# Design review: a minibinder for an alkyl transferase

The target is an alkyl transferase from Conifers II, possibly a single domain of it.

Target sequence: MEITAKRSGCWLWLWLSWVFTAIQNSCRQIMVCILRAGPIPRHIAIIMDGNRRFAQRRSMEKKAGHEFGAESLMQTLRNCYEMGVDCVTVYAFSIDNFKRSREEVDALMDLMQHKLEALLDKESLVNQAGIRVRLLGNLELLPERVRHAAEKVMVRTMSNSKAILNVCVAYTSTEEIVHAVQGACQGVLGFESVNRREIETEDIESHLYTAGCPDPDLLIRTSGESRLSNFLLWQSGFCYLHACGVLWPEFSFRHLFLAVLGYQRACSYINQGQKHKSLKGLSSPL

Starting binder: DDDDSEIDEQVVRIFAKKIKKIAKNSPEQAQMLLDVLEFVLFEGGDDGNDSVRRLIEELKELFR

Backbone model:
């Protein structure tokens, strides 16, 4: 009968599923090994664009599009850290996103709170992989419930040292730089009015939200857009920019593989450009 | 007052160094950083320092 036939077929389907999973894992591991033969970016920054468009194209709620986007993020983080990336920075919510409808903003805040609270689970990716989580931005702009969850995650992961996840929320690069310049100026003026110290580049950089991480090596933006949106403007001047044509929920390991491979090819061109610049540009005044 | 003007000039010099380093590689990003610099310096209507404005005009020449 159906139960008997189902039981007698279970072993074959389980064995076939195990074989396919093993083959997929082996192929992915081979591709990771190929990438590791060249330089791996230390820091990948990601603009996760296209969640709303993905939902629209599939005739679903915007909320569901953002859920699929969150799942794509978790898979991408696993792949990044497996290949040896030290730091990932993601643009999750800009200050300008507060201009969206109240319904969409509330849904995004609820989703953010839920995902942050899920990171506290001992079985979460961040706890299993030893990832320190930092929430970067003007967190005072967030609802108290989201800010509280963010602070809890940062405290719980503070001692993790294998890798870093930066989540930019209530963020713009403009606000970050204003905040950093204000901090640098306050520090210099506060030390001594009699023996003033000059402000150095390092003073501003030490007050950036990203302080403690190297500049990004690779910046990925999905949805076919190549413009920089008010994101890491101070930090990303020399990073390799990779525009990917797919919407963020469709971003998969093969897209990440191609982005990293593109970075590795650009490292050759960047090195050639730096050689040329070193021979000529060092003697050129500006 | 004079101290504030000197600090503003130091900030402009730091941004100028950063902007010049990236302008050939990423002129769009260099322009965005220049826009941020102007926002930092002139927020609240503080716009009377000729030496700061002159330095900013020199930076704008990089984009012509």
């Amino acid at each position: 009968m159906e139960i008997t036939a189902k039981r007698s077929g279970c072993w074959l389907w389980l064995w076939l599923s195990w074989v396919f999973t093993a083959i997929q894992n082996s192929c992915r591991q081979i591709m990771v090994c190929i990438l590791r033969a060249g330089p791996i970016p230390r820091h990948i920054a990601i603009i996760m664009d296209g969640n709303r468009r993905f939902a629209q194209r599939r005739s679903m709620e915007k909320k569901a599009g953002h859920e699929f986007g969150a799942e794509s993020l978790m898979q991408t983080l696993r792949n990044c850290y497996e290949m040896g990336v030290d730091c990932v920075t993601v643009y999750a919510f800009s200050i300008d996103n507060f201009k969206r409808s109240r319904e969409e903003v509330d849904a995004l805040m609820d989703l953010m709170q839920h995902k942050l609270e899920a990171l506290l689970d001992k079985e979460s990716l961040v706890n299993q992989a030893g990832i320190r989580v930092r929430l970067l931005g003007n967190l005072e702009l967030l609802p108290e419930r989201v800010r509280h969850a963010a602070e809890k995650v940062m405290v719980r992961t503070m001692s993790n040292s294998k890798a870093i996840l930066n989540v930019c929320v209530a963020y713009t690069s403009t606000e970050e730089i204003v905040h950093a310049v204000q901090g640098a100026c306050q520090g210099v003026l506060g030390f001594e009015s009699v023996n003033r110290r000059e402000i150095e580049t390092e003073d501003i950089e030490s007050h950036l939200y990203t302080a403690g991480c190297p500049d990004p090596d690779l910046l990925i933006r999905t949805s076919g857009e190549s413009r920089l949106s008010n994101f890491l403007l101070w930090q990303s001047g020399f990073c390799y920019l990779h525009a990917c044509g797919v919407l963020w929920p469709e971003f998969s390991f093969r897209h990440l593989f191609l982005a990293v491979l593109g970075y590795q090819r650009a490292c050759s061109y960047i090195n050639q450009g730096q050689k040329h610049k070193s021979l000529k540009g060092l003697s050129s005044p500006l | 007052d004079d101290d504030d003007s000197e600090i503003d000039e130091q900030v402009v010099r730091i941004f100028a160094k950063k902007i010049k380093k990236i302008a050939k590689n990423s002129p769009e990003q260099a322009q965005m950083l220049l826009d941020v610099l102007e926002f930092v310096l002139f927020e609240g209507g503080d716009d009377g320092n000729d030496s700061v404005r002159r330095l900013i005009e020199e930076l704008k020449e990089l984009f012509r």

All structures and binding effects described here were computed, not observed in an experiment.

## Helix 1 and the target's loops

The first step changed binder Ile14 to Lys and Ile22 to Trp. The predicted effect was to weaken binding greatly. Ile14 had sat among the target's Ile199, Glu200, Thr201, Ile204 and Trp234, and Ile22 against its Gly237 and Phe238. The variant had no reliable placement, perhaps because of a charge in a largely nonpolar pocket or an oversized ring. The starting design remained the parent, the best so far.

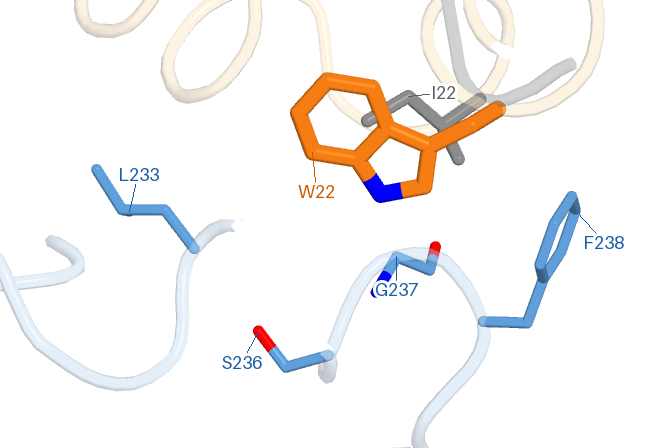
Ile22 to Trp, overlaid on the parent's pose near target Gly237 and Phe238, with the old side chain gray, the new one orange and target residues blue. The close-ups each come from a single predicted structure, whose polar contacts are dashed; some don't hold up in repeat predictions, and the text doesn't count them.

Next, binder Gln10 went to His and Leu33 to Phe. For predicted binding, the pair was highly detrimental. Gln10 had rested on target Glu198 and hydrogen-bonded to the backbone of Ile199, while Leu33, on helix 2, met target Leu233 and Trp234. Rigid rings may have fitted these sites poorly, but the modelled complex was too uncertain to tell.

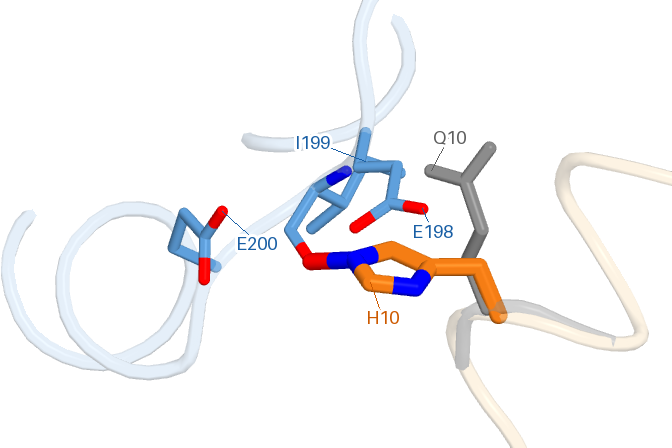
Gln10 to His beside target Glu198, Ile199 and Glu200.

Binder Gln10 to Asp was then combined with Ile22 to Ala. Modelled binding was severely impaired, and no dependable pose emerged. Asp is shorter than Gln, lacks its amide donor and could be repelled by target Glu198. Ala would cover less of target Phe238 than Ile had. Either could have contributed.

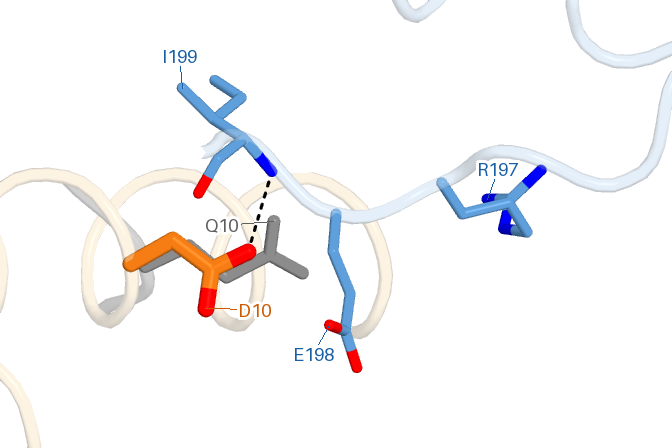
Gln10 to Asp near target Arg197, Glu198 and Ile199.

The following step changed binder Ile7 to Leu and Asn25 to Gln. This was expected to make binding tighter, and the variant became the parent. Ile7 had touched target Leu189 and Arg196, whereas Leu7 lay in a wholly nonpolar patch of Val188, Leu189 and Ile199. At the other end of helix 1, the longer Gln25 hydrogen-bonded to the backbone of target Cys239 instead of Gly237. Both shifts were plausible gains, though neither was tested alone.

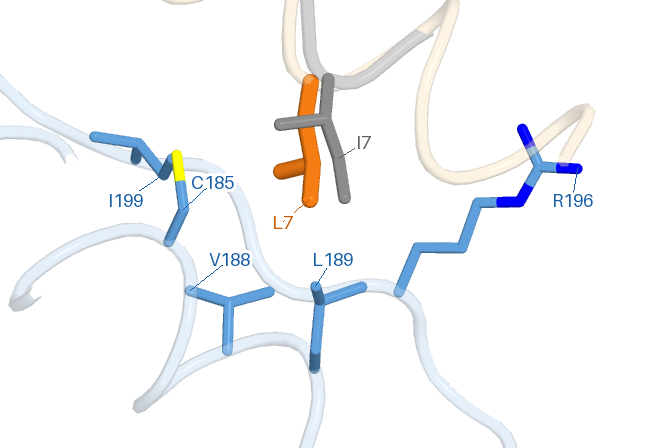
Ile7 to Leu among target Cys185, Val188, Leu189, Arg196 and Ile199.

## The edge around target Leu228 and Phe238

Binder Lys21 to Phe came with Glu28 to Asp. Together they weakened predicted binding, so the parent stayed. Phe21 leaned on target Phe238 just as Lys21 had, gaining no new partner. Glu28 had reached target Leu228, but Asp28, one methylene shorter, made no lasting contact with the target. That lost reach may explain the decline.

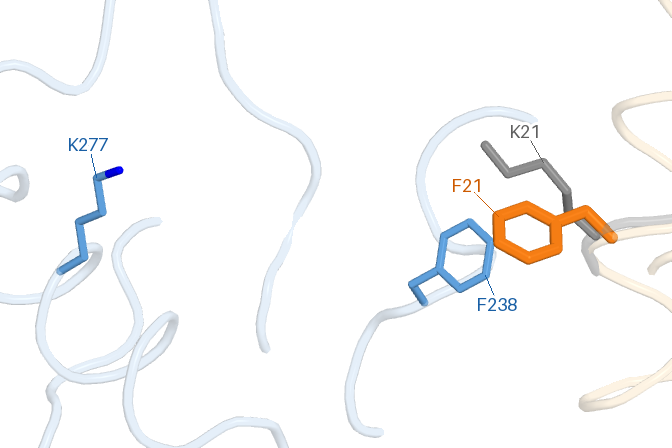
Lys21 to Phe with target Phe238 and Lys277.

Binder Glu28 to Asn and Val36 to Ala followed. As far as modelled binding went, they were very harmful. Asn28 also fell short of target Leu228. Val36 had covered target Thr174 and Ile177, while Ala36 kept only Ile177. Binder Ile22 picked up contact with target Phe238, but this apparently could not offset the thinner packing along helix 2.

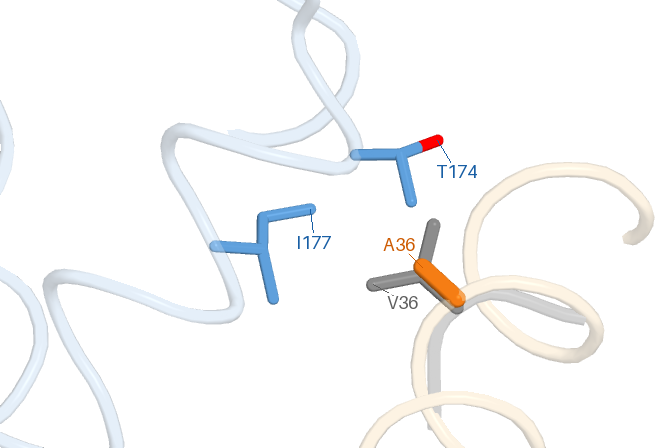
Val36 to Ala opposite target Thr174 and Ile177.

Another step changed binder Asp4 to Leu and Gln25 to Leu. Predicted binding was badly impaired, leaving the binder's position unresolved. Asp4 had only grazed target Leu189. Gln25 had hydrogen-bonded to the backbone of target Cys239, which a Leu side chain cannot do. That loss was one candidate cause, although removing a charge near the start of helix 1 may also have mattered.

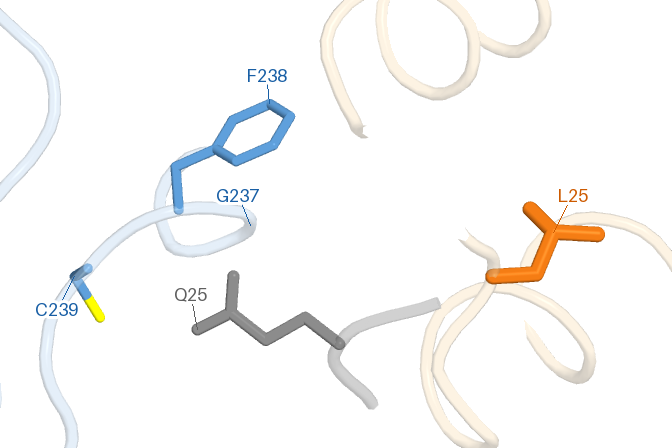
Gln25 to Leu, overlaid on the parent's pose by target Gly237, Phe238 and Cys239.

## The core around target Trp234

Binder Phe15 to Gly, Gln29 to Val and Leu33 to Lys were made together. They were expected to make binding far weaker, and gave no credible complex. Phe15 had bridged target Ile177, Val181 and Trp234. Gln29 had touched target Leu228 and hydrogen-bonded to Ser236 and the Leu233 backbone. Gly removed the ring, Val removed the amide, and Lys brought a charge to Leu33's nonpolar site, so the damage could not be apportioned.

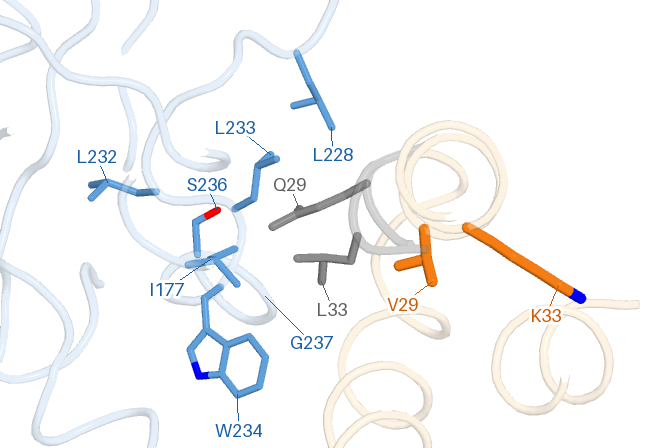
Gln29 to Val and Leu33 to Lys, overlaid on the parent's pose near target Leu228, Leu233, Trp234 and Ser236.

Binder Phe15 to Gln was paired with Val36 to Leu. The computed effect was a sharp weakening of binding, with no trustworthy pose. Gln offered a polar amide to the hydrophobic surface that Phe15 had covered. Leu stayed nonpolar but branches farther from the backbone than Val, which may have fitted poorly against target Thr174 and Ile177.

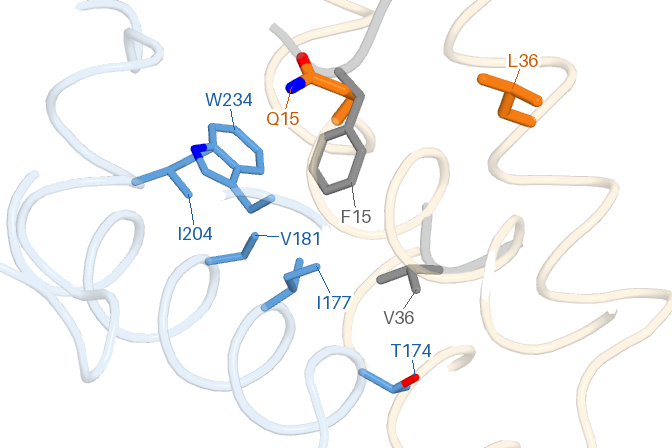
Phe15 to Gln and Val36 to Leu with target Thr174, Ile177, Val181, Ile204 and Trp234.

Next came binder Lys18 to Met and Gln29 to Ala. For predicted binding, these were strongly detrimental. Lys18 had both lain against target Trp234 and hydrogen-bonded to its backbone. Met could mimic the aliphatic stem but not the amine, and Ala could make neither of Gln29's hydrogen bonds. The binder could not be placed with confidence, suggesting that polar anchors on this loop helped to position it.

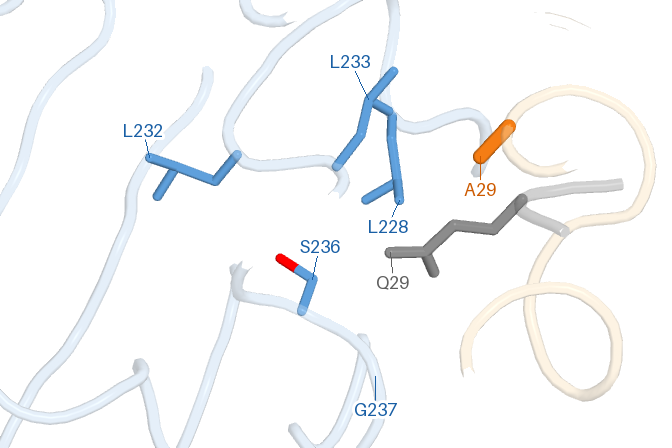
Gln29 to Ala near target Leu228, Leu233, Ser236 and Gly237.

Binder Val11 to Ile was then combined with Ile14 to Val. Modelled binding improved, and both substitutions passed into the parent. Val11 had touched only target Val181, while Ile11 also reached Cys185 and Ile199. Val14 kept all of Ile14's partners despite its smaller size. Elsewhere, binder Ile22 gained packing on target Phe238, and Gln29 on target Leu233. Shifting a methyl group between neighboring helical turns seems to have filled the surface better.

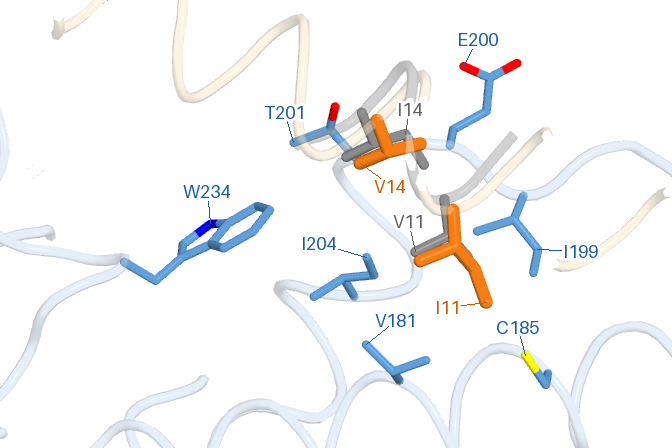
Val11 to Ile and Ile14 to Val against target Val181, Cys185, Ile199, Ile204 and Trp234.

The next step changed binder Gln29 to Trp and Gly44 to Asp. It was expected to make binding weaker, and was not kept. Trp29 spread over target Leu228, Leu233, Ser236 and Gly237, but replaced Gln29's hydrogen bonds with one to the Ser236 backbone. Binder Val14 also lost touch with target Trp234, so the bulky ring may have disturbed the core. Loop position 44 made no persistent target contact in either form.

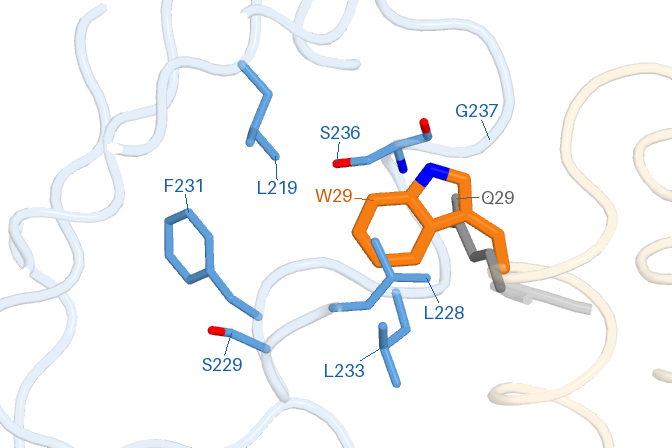
Gln29 to Trp among target Leu228, Leu233, Ser236 and Gly237.

Binder Gln10 to Pro accompanied Phe15 to Ile. Their predicted effect was to weaken binding drastically, and no firm pose was found. Pro could not supply Gln10's hydrogen bond to target Ile199, and tends to disrupt helices. Ile, though hydrophobic, may have been too small to span target Ile177, Val181, Ile204 and Trp234 as Phe15 did in this parent.

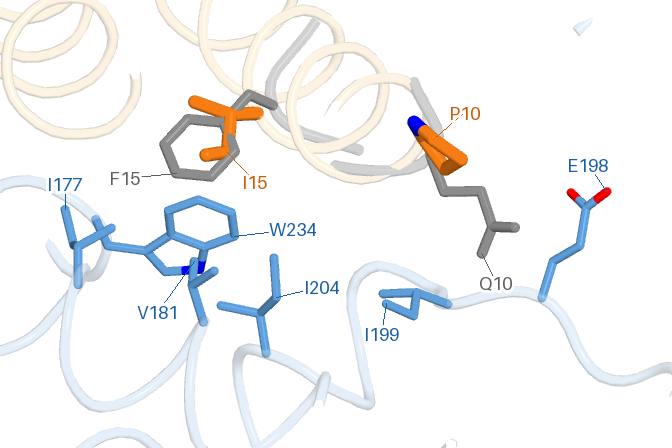
Gln10 to Pro and Phe15 to Ile near target Ile177, Val181, Glu198, Ile199 and Trp234.

The same binder positions were changed again, Gln10 to Lys and Phe15 to His. In terms of computed binding, this was very damaging, and the binder's placement was uncertain. Lys might have paired with target Glu198, but lacks the amide with which Gln10 met the Ile199 backbone. His kept a ring at position 15, though a smaller, more polar one that probably suited the hydrophobic site less.

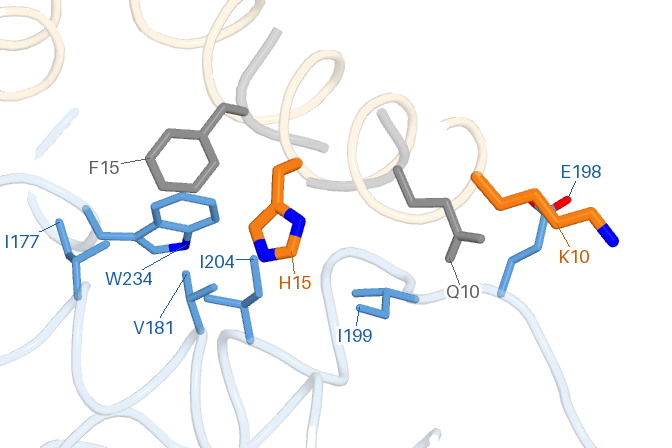
Gln10 to Lys and Phe15 to His, overlaid on the parent's pose by target Ile177, Val181, Glu198, Ile199 and Trp234.

## Helix 2 along target Thr174 to Val181

Binder Val36 to Ile, Val40 to Ile and Phe63 to Val were introduced together. Predicted binding improved, making this the new parent. Ile36 retained target Thr174 and Ile177, while Ile40 added target Val181 to the Val178 contact that Val40 had made. Both kept Val's beta branch while adding a carbon, plausibly tightening the fit between the helices. Position 63, on helix 3, had no stable target contact before or after, so contacts did not reveal its role.

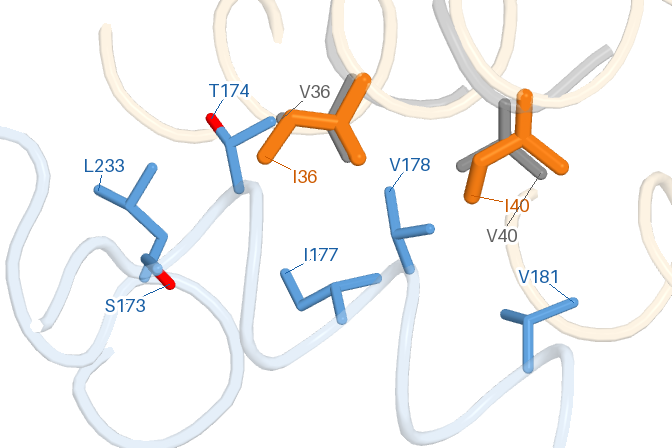
Val36 to Ile and Val40 to Ile along target Thr174, Ile177, Val178 and Val181.

Binder Ile11 to Thr, Glu28 to Tyr and Ile36 to Leu followed. They were expected to make binding much weaker, and were dropped. The smaller, polar Thr11 only brushed target Val181, Cys185 and Ile199. Tyr28 lost Glu28's faint contact with target Arg227 and Leu228, while Leu36 kept Ile36's partners. Binder Ser26 gained contact with target Gly237, but Gln29 lost both hydrogen bonds and Phe39 left target Val178, suggesting that helix 2 had shifted.

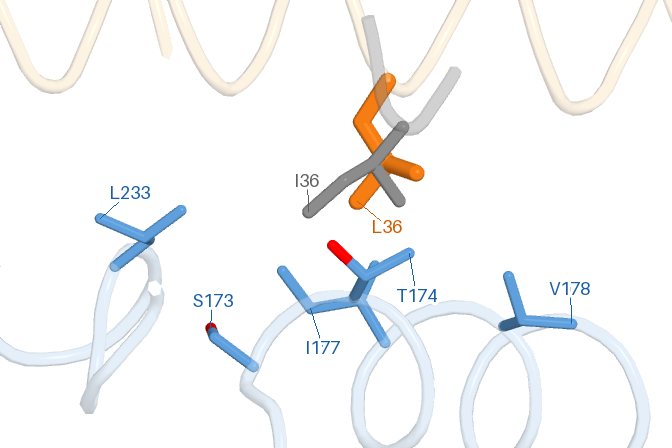
Ile36 to Leu beside target Thr174, Ile177, Val178 and Leu233.

## The interface as a whole

The best design carried Ile7 to Leu, Val11 to Ile, Ile14 to Val, Asn25 to Gln, Val36 to Ile, Val40 to Ile and Phe63 to Val. It was predicted to bind far better than the starting design, with a confidently modelled interface.

Final binder: DDDDSELDEQIVRVFAKKIKKIAKQSPEQAQMLLDILEFILFEGGDDGNDSVRRLIEELKELVR

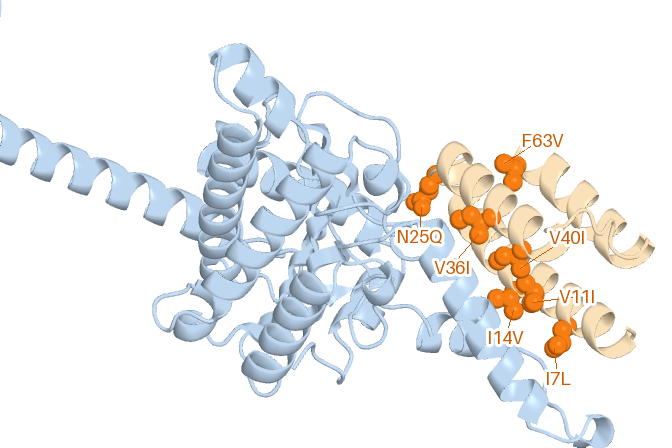
The final complex, with the target pale blue, the binder pale orange and side chains that differ from the start as orange spheres.

The predictions favored a closely fitted hydrophobic core, although substitutions always came in groups, so each positional preference is an inference. Binder Phe15 and Leu33 flanked target Trp234, with Val14 filling the pocket by target Ile199 and Ile204. Leu7 and Ile11 extended the nonpolar surface toward target Leu189 and Cys185. On helix 2, beta-branched Ile at 36 and 40 suited the target helix from Thr174 to Val181. At the edge, binder Ile22 covered target Phe238, which Lys21 and Gln25 also touched in the final model.

Around that core, the predictions favored polar side chains able to reach the target's loop backbone: binder Gln10 for Ile199, Lys18 for Trp234, and Gln29 for Leu233, with a further bond to Ser236. Every variant that replaced one of these, or Phe15, had weaker predicted binding. The models also argued against charged or polar residues at binder positions 11, 14, 15 and 33, Ala or Leu at 36, replacing Glu28, and adding aromatic bulk at the edge. What they favored was small changes in aliphatic shape with the polar anchors left in place.